Substitutions in a nanobody designed against uracil-DNA glycosylase

The target is a uracil-DNA glycosylase from Streptosporangiaceae, possibly a single domain of it.

Target sequence: MLRDPNICDACARLRLRRNREAATSLDLWIPHCEAFPDRVPDEIFLGGFDHRAAYPGDGGIRFAPREGAEDALRLYEERIGAV

Starting nanobody, numbered sequentially along the chain: QVQLVESGGGLVQPGGSLRLSCAASGRTFLGYTFKLLAWFRQAPGQGLEAVATILYFQPDTYYADSVKGRFTISRDNSKNTLYLQMNSLRAEDTAVYYCAAFRPFYEYSSYWGQGTLVTVSS

Predicted starting complex, target first:
């Protein structure tokens, strides 16, 4: 089942790191970024918190659009009804 | 929608090589939404096994221990194409191979190809 996009899909800061403690192939990769070096909070990555706004612990580092992500950001905006 | 189509499967002798390709077609958000490209396989009577994964925007890869050193995953983002070079093939590599595009995390939403059969027969 296809999950709805989140704003991190369009973010230049999103990185993935290998979860060496993964128990399954589904757990192999952990989202992280400069704002959240260990792991992007589930409220942001899975829950709908739009990280253009401040989130506790982000150190003032927020969403920055990735070059070429215009379609991803547009789809995100359509899904949250912001247009 | 994204469509994924595998090709390059076939019959090969043990020790041989094959190169699988996976082309994305249609209106694609590949790379903009789905950060992981992967090959999975399913042998007769078995569950799906993750074979190899490559990140769309990073050089990072993952290989199952059973294929490490023999298989190489690669991609050409300009062509929206994923590859799997399979060398030193063994009978236990016989399976239907699927390409997939998905989001990272504990639970994934994904697009899957229809599969291409690889048979390694002595």
């Amino acid at each position: 089942m296809l999950r709805d996009p989140n704003i991190c899909d369009a973010c230049a800061r999103l990185r993935l790191r290998r979860n060496r403690e993964a128990a399954t192939s589904l757990d192999l990769w952990i989202p992280h970024c400069e704002a959240f070096p260990d792991r992007v909070p589930d409220e942001i990555f899975l829950g709908g918190f739009d990280h253009r706004a401040a989130y506790p612990g982000d150190g003032g580092i927020r969403f920055a659009p990735r070059e070429g992500a215009e379609d991803a950001l547009r789809l995100y905006e359509e899904r949250i009804g912001a247009v | 929608q994204v469509q994924l189509v595998e090709s390059g499967g076939g019959l090969v002798q043990p020790g041989g090589s094959l190169r699988l390709s996976c082309a994305a077609s249609g209106r694609t958000f590949l790379g903009y939404t789905f950060k992981l490209l992967a090959w999975f396989r399913q042998a007769p009577g078995q569950g799906l096994e993750a074979v190899a994964t490559i990140l769309y925007f990073q050089p990072d890869t993952y290989y199952a221990d059973s294929v490490k050193g023999r298989f190489t995953i690669s991609r050409d983002n300009s062509k929206n194409t994923l590859y799997l070079q399979m060398n030193s093939l063994r009978a236990e590599d016989t399976a239907v191979y699927y390409c997939a595009a998905f989001r990272p995390f504990y639970e994934y939403s994904s697009y899957w190809g229809q599969g291409t059969l690889v048979t390694v027969s002595s």

All structures and binding effects described here are computed and would need to be checked by experiment.

Trial 1. The binder substitutions L36→V, F57→I and F105→G shorten side chains that touch, respectively, target L16 and W29, target R66, and target P31, R39, F45 and L46. The combination is predicted to be neutral, so the starting design remains the parent, the best design so far. The variant cannot be placed reliably on the target, which leaves the result unexplained.

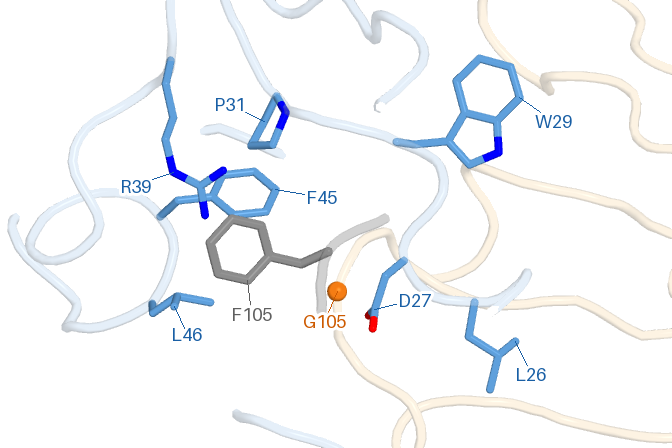
Binder F105→G near target P31, R39, F45 and L46, with the old side chain gray, the new one orange and target residues blue. Here and below, any dashes link polar atoms that lie close in one sampled model; the text goes by what most predictions agree on, which may be fewer bonds.

Trial 2. F34→S and K35→L in CDR1 accompany S109→D in CDR3. Binder F34 has no stable contact, K35 touches target D9 and L14 near the like-charged R66, and S109 grazes target L2 and R3. The variant ranks far better and becomes the parent. In a shifted pose, S34 hydrogen-bonds to target D9 through both backbone and side chain, D109 touches target L2, and L35 has no steady partner. The new bonds and relief of charge repulsion may both help.

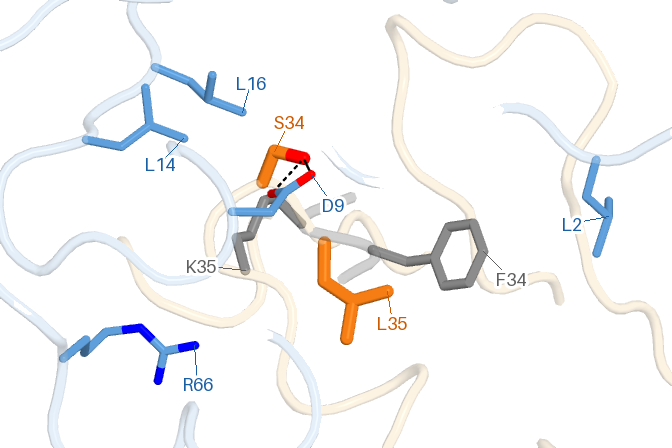
Binder K35→L and F34→S with target D9, L14, L16 and R66.

Trial 3. L55→W and P104→N alter two residues resting on target L16 and W29, while F57→D replaces a ring lying against target R66. Together they are predicted to diminish binding sharply. No reliable pose emerges, so disrupted hydrophobic packing is only a possible explanation.

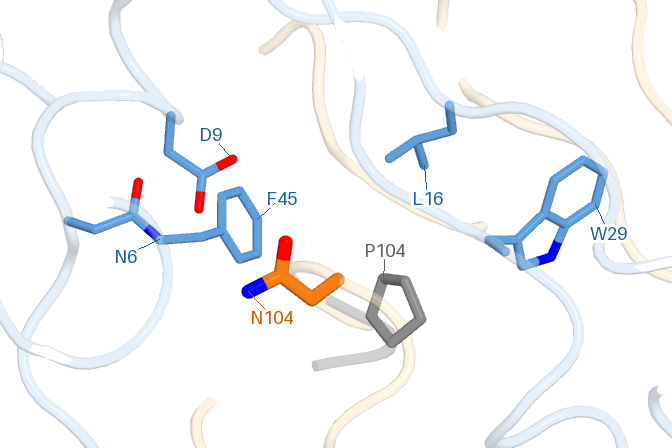
Binder P104→N, overlaid on the parent's pose, with target L16, W29 and F45.

Trial 4. T28→S trims a residue touching target L75, and G31→L adds a side chain where the backbone hydrogen-bonds to target R66. The pair comes out ahead in the prediction and is carried forward. S28 loses its contact, but L31 lies against target D71, A72 and L75, plausibly covering that helix better. The backbone of binder L30 takes over the bond to R66, and binder R27 gains a salt bridge to target D4.

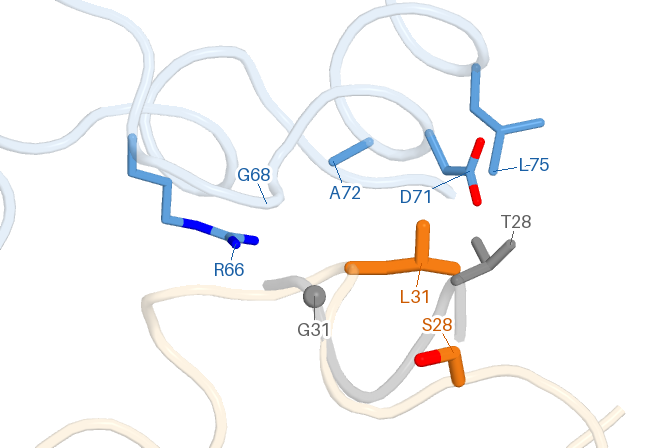
Binder G31→L and T28→S with target R66, D71, A72 and L75.

Trial 5. Y32→L removes a tyrosine that contacts target L2, P5 and D9 and hydrogen-bonds to the backbone of target R3. The substitution is predicted to be deleterious. Leucine only brushes target D9 and R66, and the polar links from binder R27 and L30 disappear. The ring and its hydroxyl probably help position CDR1.

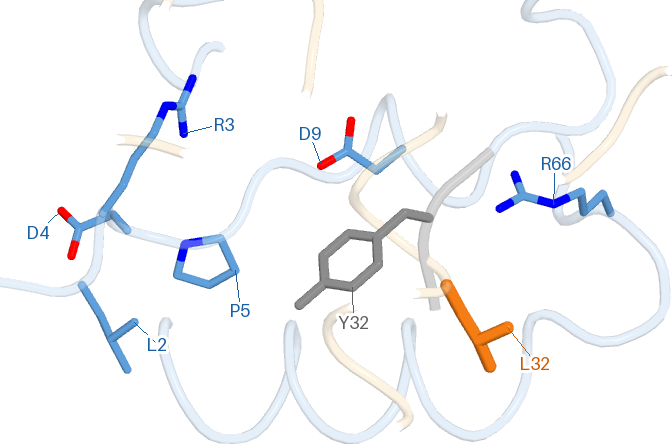
Binder Y32→L with target L2, R3, P5 and D9.

Trial 6. L35→M, P104→R and S110→M are tested together. In the parent, L35 grazes target L2, P104 sits on target L16, W29 and F45, and S110 shares a backbone hydrogen bond with target M1. The variant ranks about level and is not kept. The pose shifts, neither methionine holds a contact, and R104 bonds to the backbone of target L26 and W29, perhaps offsetting the losses.

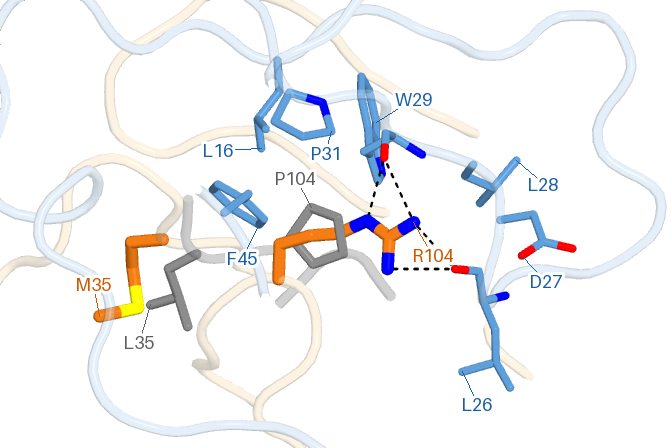
Binder P104→R and L35→M with target L16, L26, W29 and F45.

Trial 7. R103→K changes a salt-bridge partner of target D9, and F105→D replaces a ring set among target D27, I30, P31, R39 and L46. This pair falls far behind in the prediction. K103 retains the bridge, but the pose moves and D105 pairs with target R3 instead. A carboxylate likely suits the ring's largely nonpolar site poorly, although the lysine may also contribute.

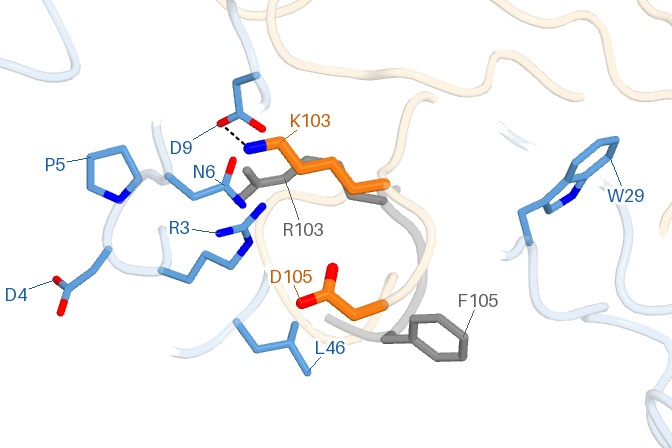
Binder F105→D and R103→K with target R3, D9 and L46.

Trial 8. F105→L revisits that site, alongside L30→S, whose backbone bonds to target R66, and Y56→R, at a position without stable contact. The variant ranks worse. S30 keeps the bond and R56 remains unengaged. L105 preserves a backbone bond to target L26 but no longer reaches target I30 or R39, suggesting that size matters here as well as hydrophobicity.

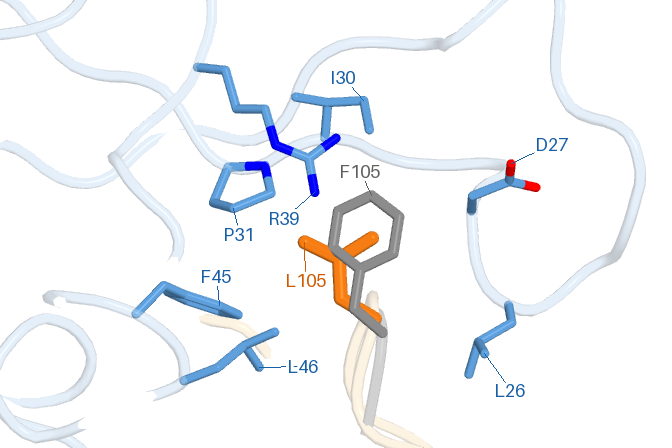
Binder F105→L with target L26, I30, P31, R39 and L46.

Trial 9. L55→P changes a CDR2 residue lying against target L16 and W29. It is predicted to boost binding greatly and joins the parent. Proline keeps both contacts, while binder T53 now hydrogen-bonds to target W29, binder Y62 leans on the same tryptophan, and the backbone of binder T61 bonds to target R18. Proline's restricted backbone may hold the loop in a shape that favors these neighboring interactions.

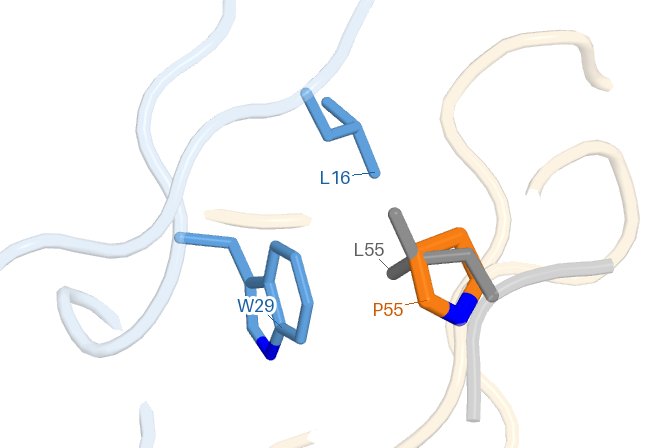
Binder L55→P with target L16 and W29.

Trial 10. S34→F removes a hydroxyl bonded to target D9, F105→G removes the ring beside target P31 and L46, and Y108→D changes a residue skimming target M1. The set is predicted to be strongly deleterious. In the altered pose, F34 and G105 make only glancing contact and D108 has no steady partner. Losing two anchors at once is the likely cause.

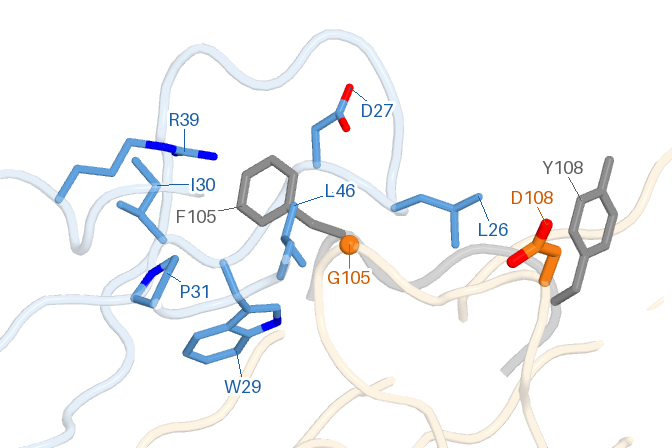
Binder F105→G and Y108→D with target I30, P31, R39 and L46.

Trial 11. R27→I and D109→L put hydrophobic residues in place of the salt-bridge partners of target D4 and R3, respectively. D109 also touches target L2 and bonds to the R3 backbone. The variant ranks far worse. Neither new side chain holds a contact, and binder R103 loses its bond to the backbone of target D4. The charged N-terminal segment of the target appears to need a polar partner.

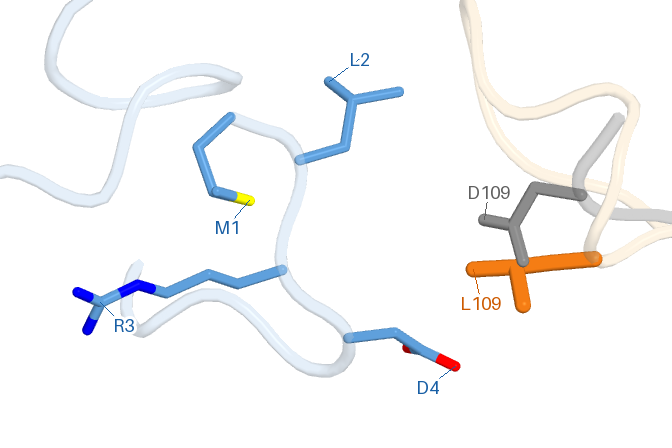
Binder D109→L with target M1, L2, R3 and D4.

Trial 12. R27→Y again replaces the partner of target D4, and D60→G removes a side chain resting on target W29. The pair is predicted to be neutral, and the parent stays. Y27 has no stable contact and G60 scarcely reaches W29. The R27 salt bridge thus seems dispensable, which points to D109→L as the likelier source of the loss in trial 11.

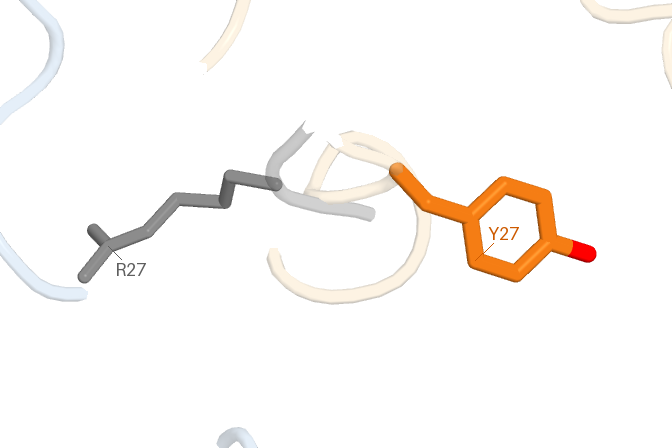
Binder R27→Y, with the parent overlaid on the variant's pose and no target residue near enough to draw.

Trial 13. L31→N puts a polar side chain where leucine meets target D71, A72 and L75. It comes out even in the prediction and is not adopted. Asparagine gives up L75 but keeps the other two contacts and hydrogen-bonds to the A72 backbone, apparently a fair exchange.

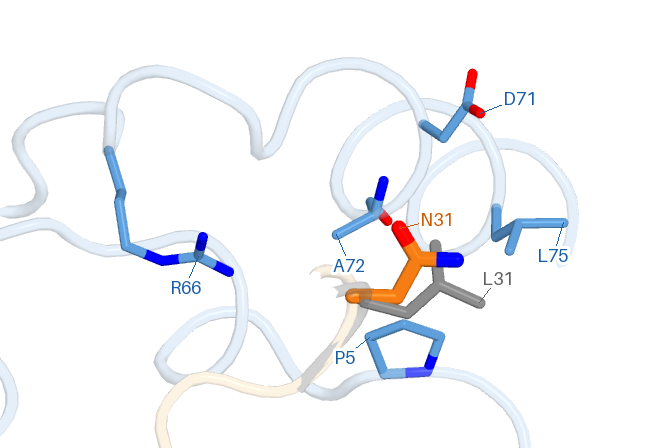
Binder L31→N with target D71, A72 and L75.

Trial 14. T61→D changes a residue whose backbone bonds to target R18. Y106→F removes the hydroxyl from a tyrosine bonded to target N6 and the backbone of target F45. The pair is predicted to diminish binding. F106 still lies against target F45 and L46 but makes neither hydrogen bond, and D61 only grazes target R18 and W29. Lost polar contacts at either position could be responsible.

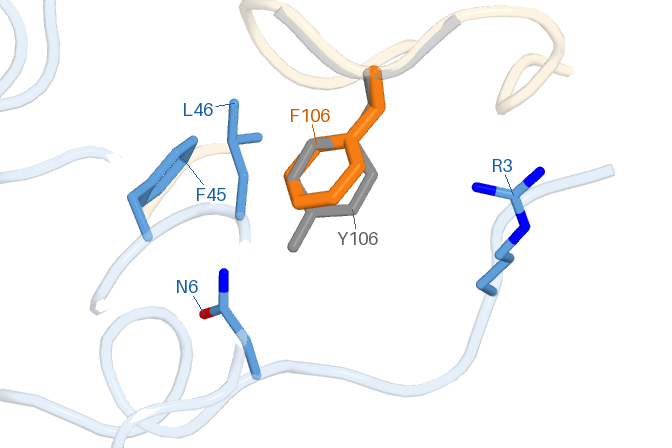
Binder Y106→F with target N6, F45 and L46.

Trial 15. L31→V, Y106→N and D109→N alter the contacts with the target's D71–L75 helix, its N6, F45 and L46 patch, and its L2 and R3, respectively. The variant comes out behind in the prediction. V31 touches only A72 on the helix, though its backbone bonds to target R66. N106 leaves its patch, and N109 meets target R3 without a salt bridge. Shorter reach and lost charge may both matter.

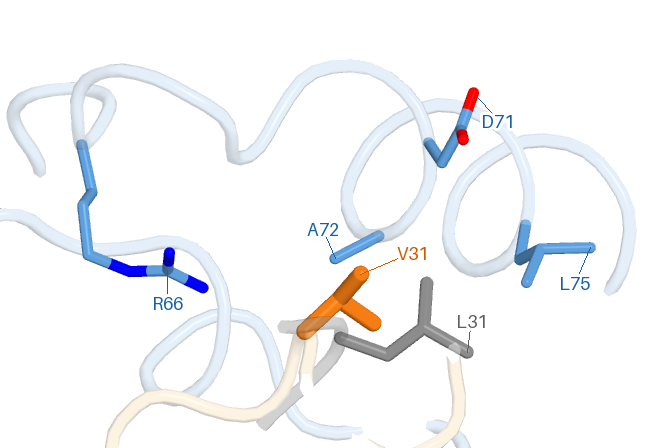
Binder L31→V with target R66, D71, A72 and L75.

Trial 16. Y32→R replaces the tyrosine spanning target L2, R3, P5 and D9 with a flexible, positive side chain. It ranks far worse. Arginine retains only the contact with D9, and binder R27, L30 and L31 each lose an interaction. As with leucine in trial 5, the effect spreads along CDR1, consistent with an organizing role for tyrosine.

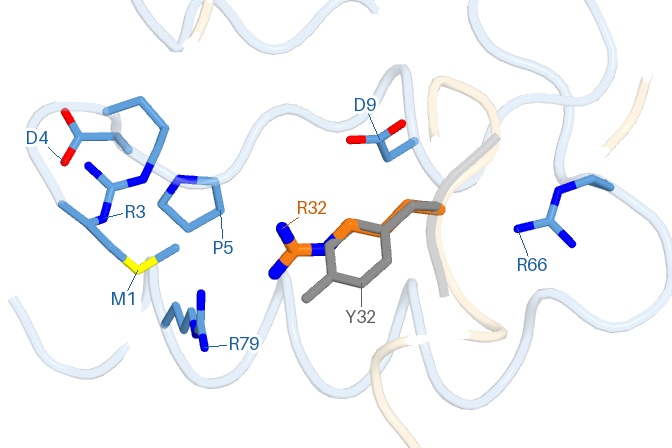
Binder Y32→R with target R3, P5, D9 and R66.

Trial 17. S34→R enlarges a residue that bonds twice to target D9 and touches target F45. It is predicted to diminish binding greatly. The pose shifts, and arginine forms a salt bridge with target D4 in place of those contacts. Like phenylalanine in trial 10, it is probably too bulky for the space serine occupies.

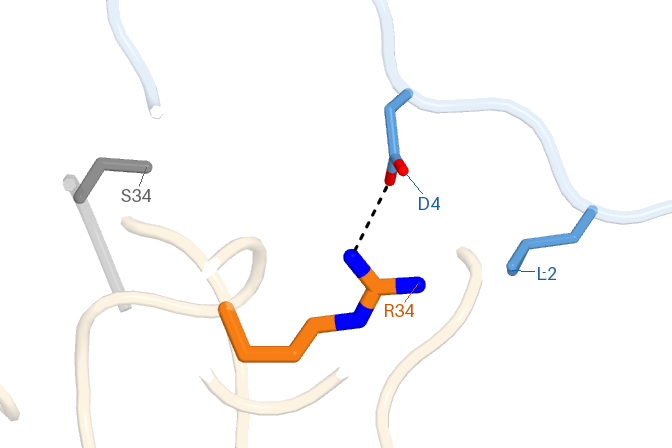
Binder S34→R with target L2 and D4, the parent overlaid on the variant's pose.

The best design is that of trial 9, carrying T28→S, G31→L, F34→S, K35→L, L55→P and S109→D. It ranks far better than the starting nanobody, and its interface is predicted with confidence.

Final sequence: QVQLVESGGGLVQPGGSLRLSCAASGRSFLLYTSLLLAWFRQAPGQGLEAVATIPYFQPDTYYADSVKGRFTISRDNSKNTLYLQMNSLRAEDTAVYYCAAFRPFYEYDSYWGQGTLVTVSS

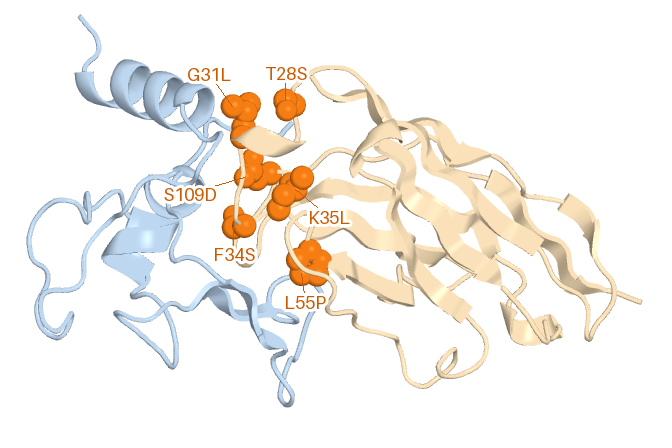
The final complex, with the target pale blue, the binder pale orange and side chains that differ from the start as orange spheres.

The predictions favor a binder that engages this target with all three loops. The clearest evidence, from single substitutions, supports tyrosine at binder position 32, a small hydrogen-bonding serine at 34 facing target D9, and proline at 55 against target L16 and W29. Combined substitutions suggest a large aromatic residue at 105 beside target P31 and L46, tyrosine at 106 for target N6 and F45, and an acidic residue at 109 opposite target R3. Position 31 accepts either leucine or asparagine against the helix around target A72, while 27 and 60 appear tolerant.

The predictions disfavor bulk at 34, leucine or arginine at 32 and, less certainly, smaller or charged residues at 105 and uncharged ones at 109. In these trials, a new salt bridge does not make up for displacing one of the anchoring side chains.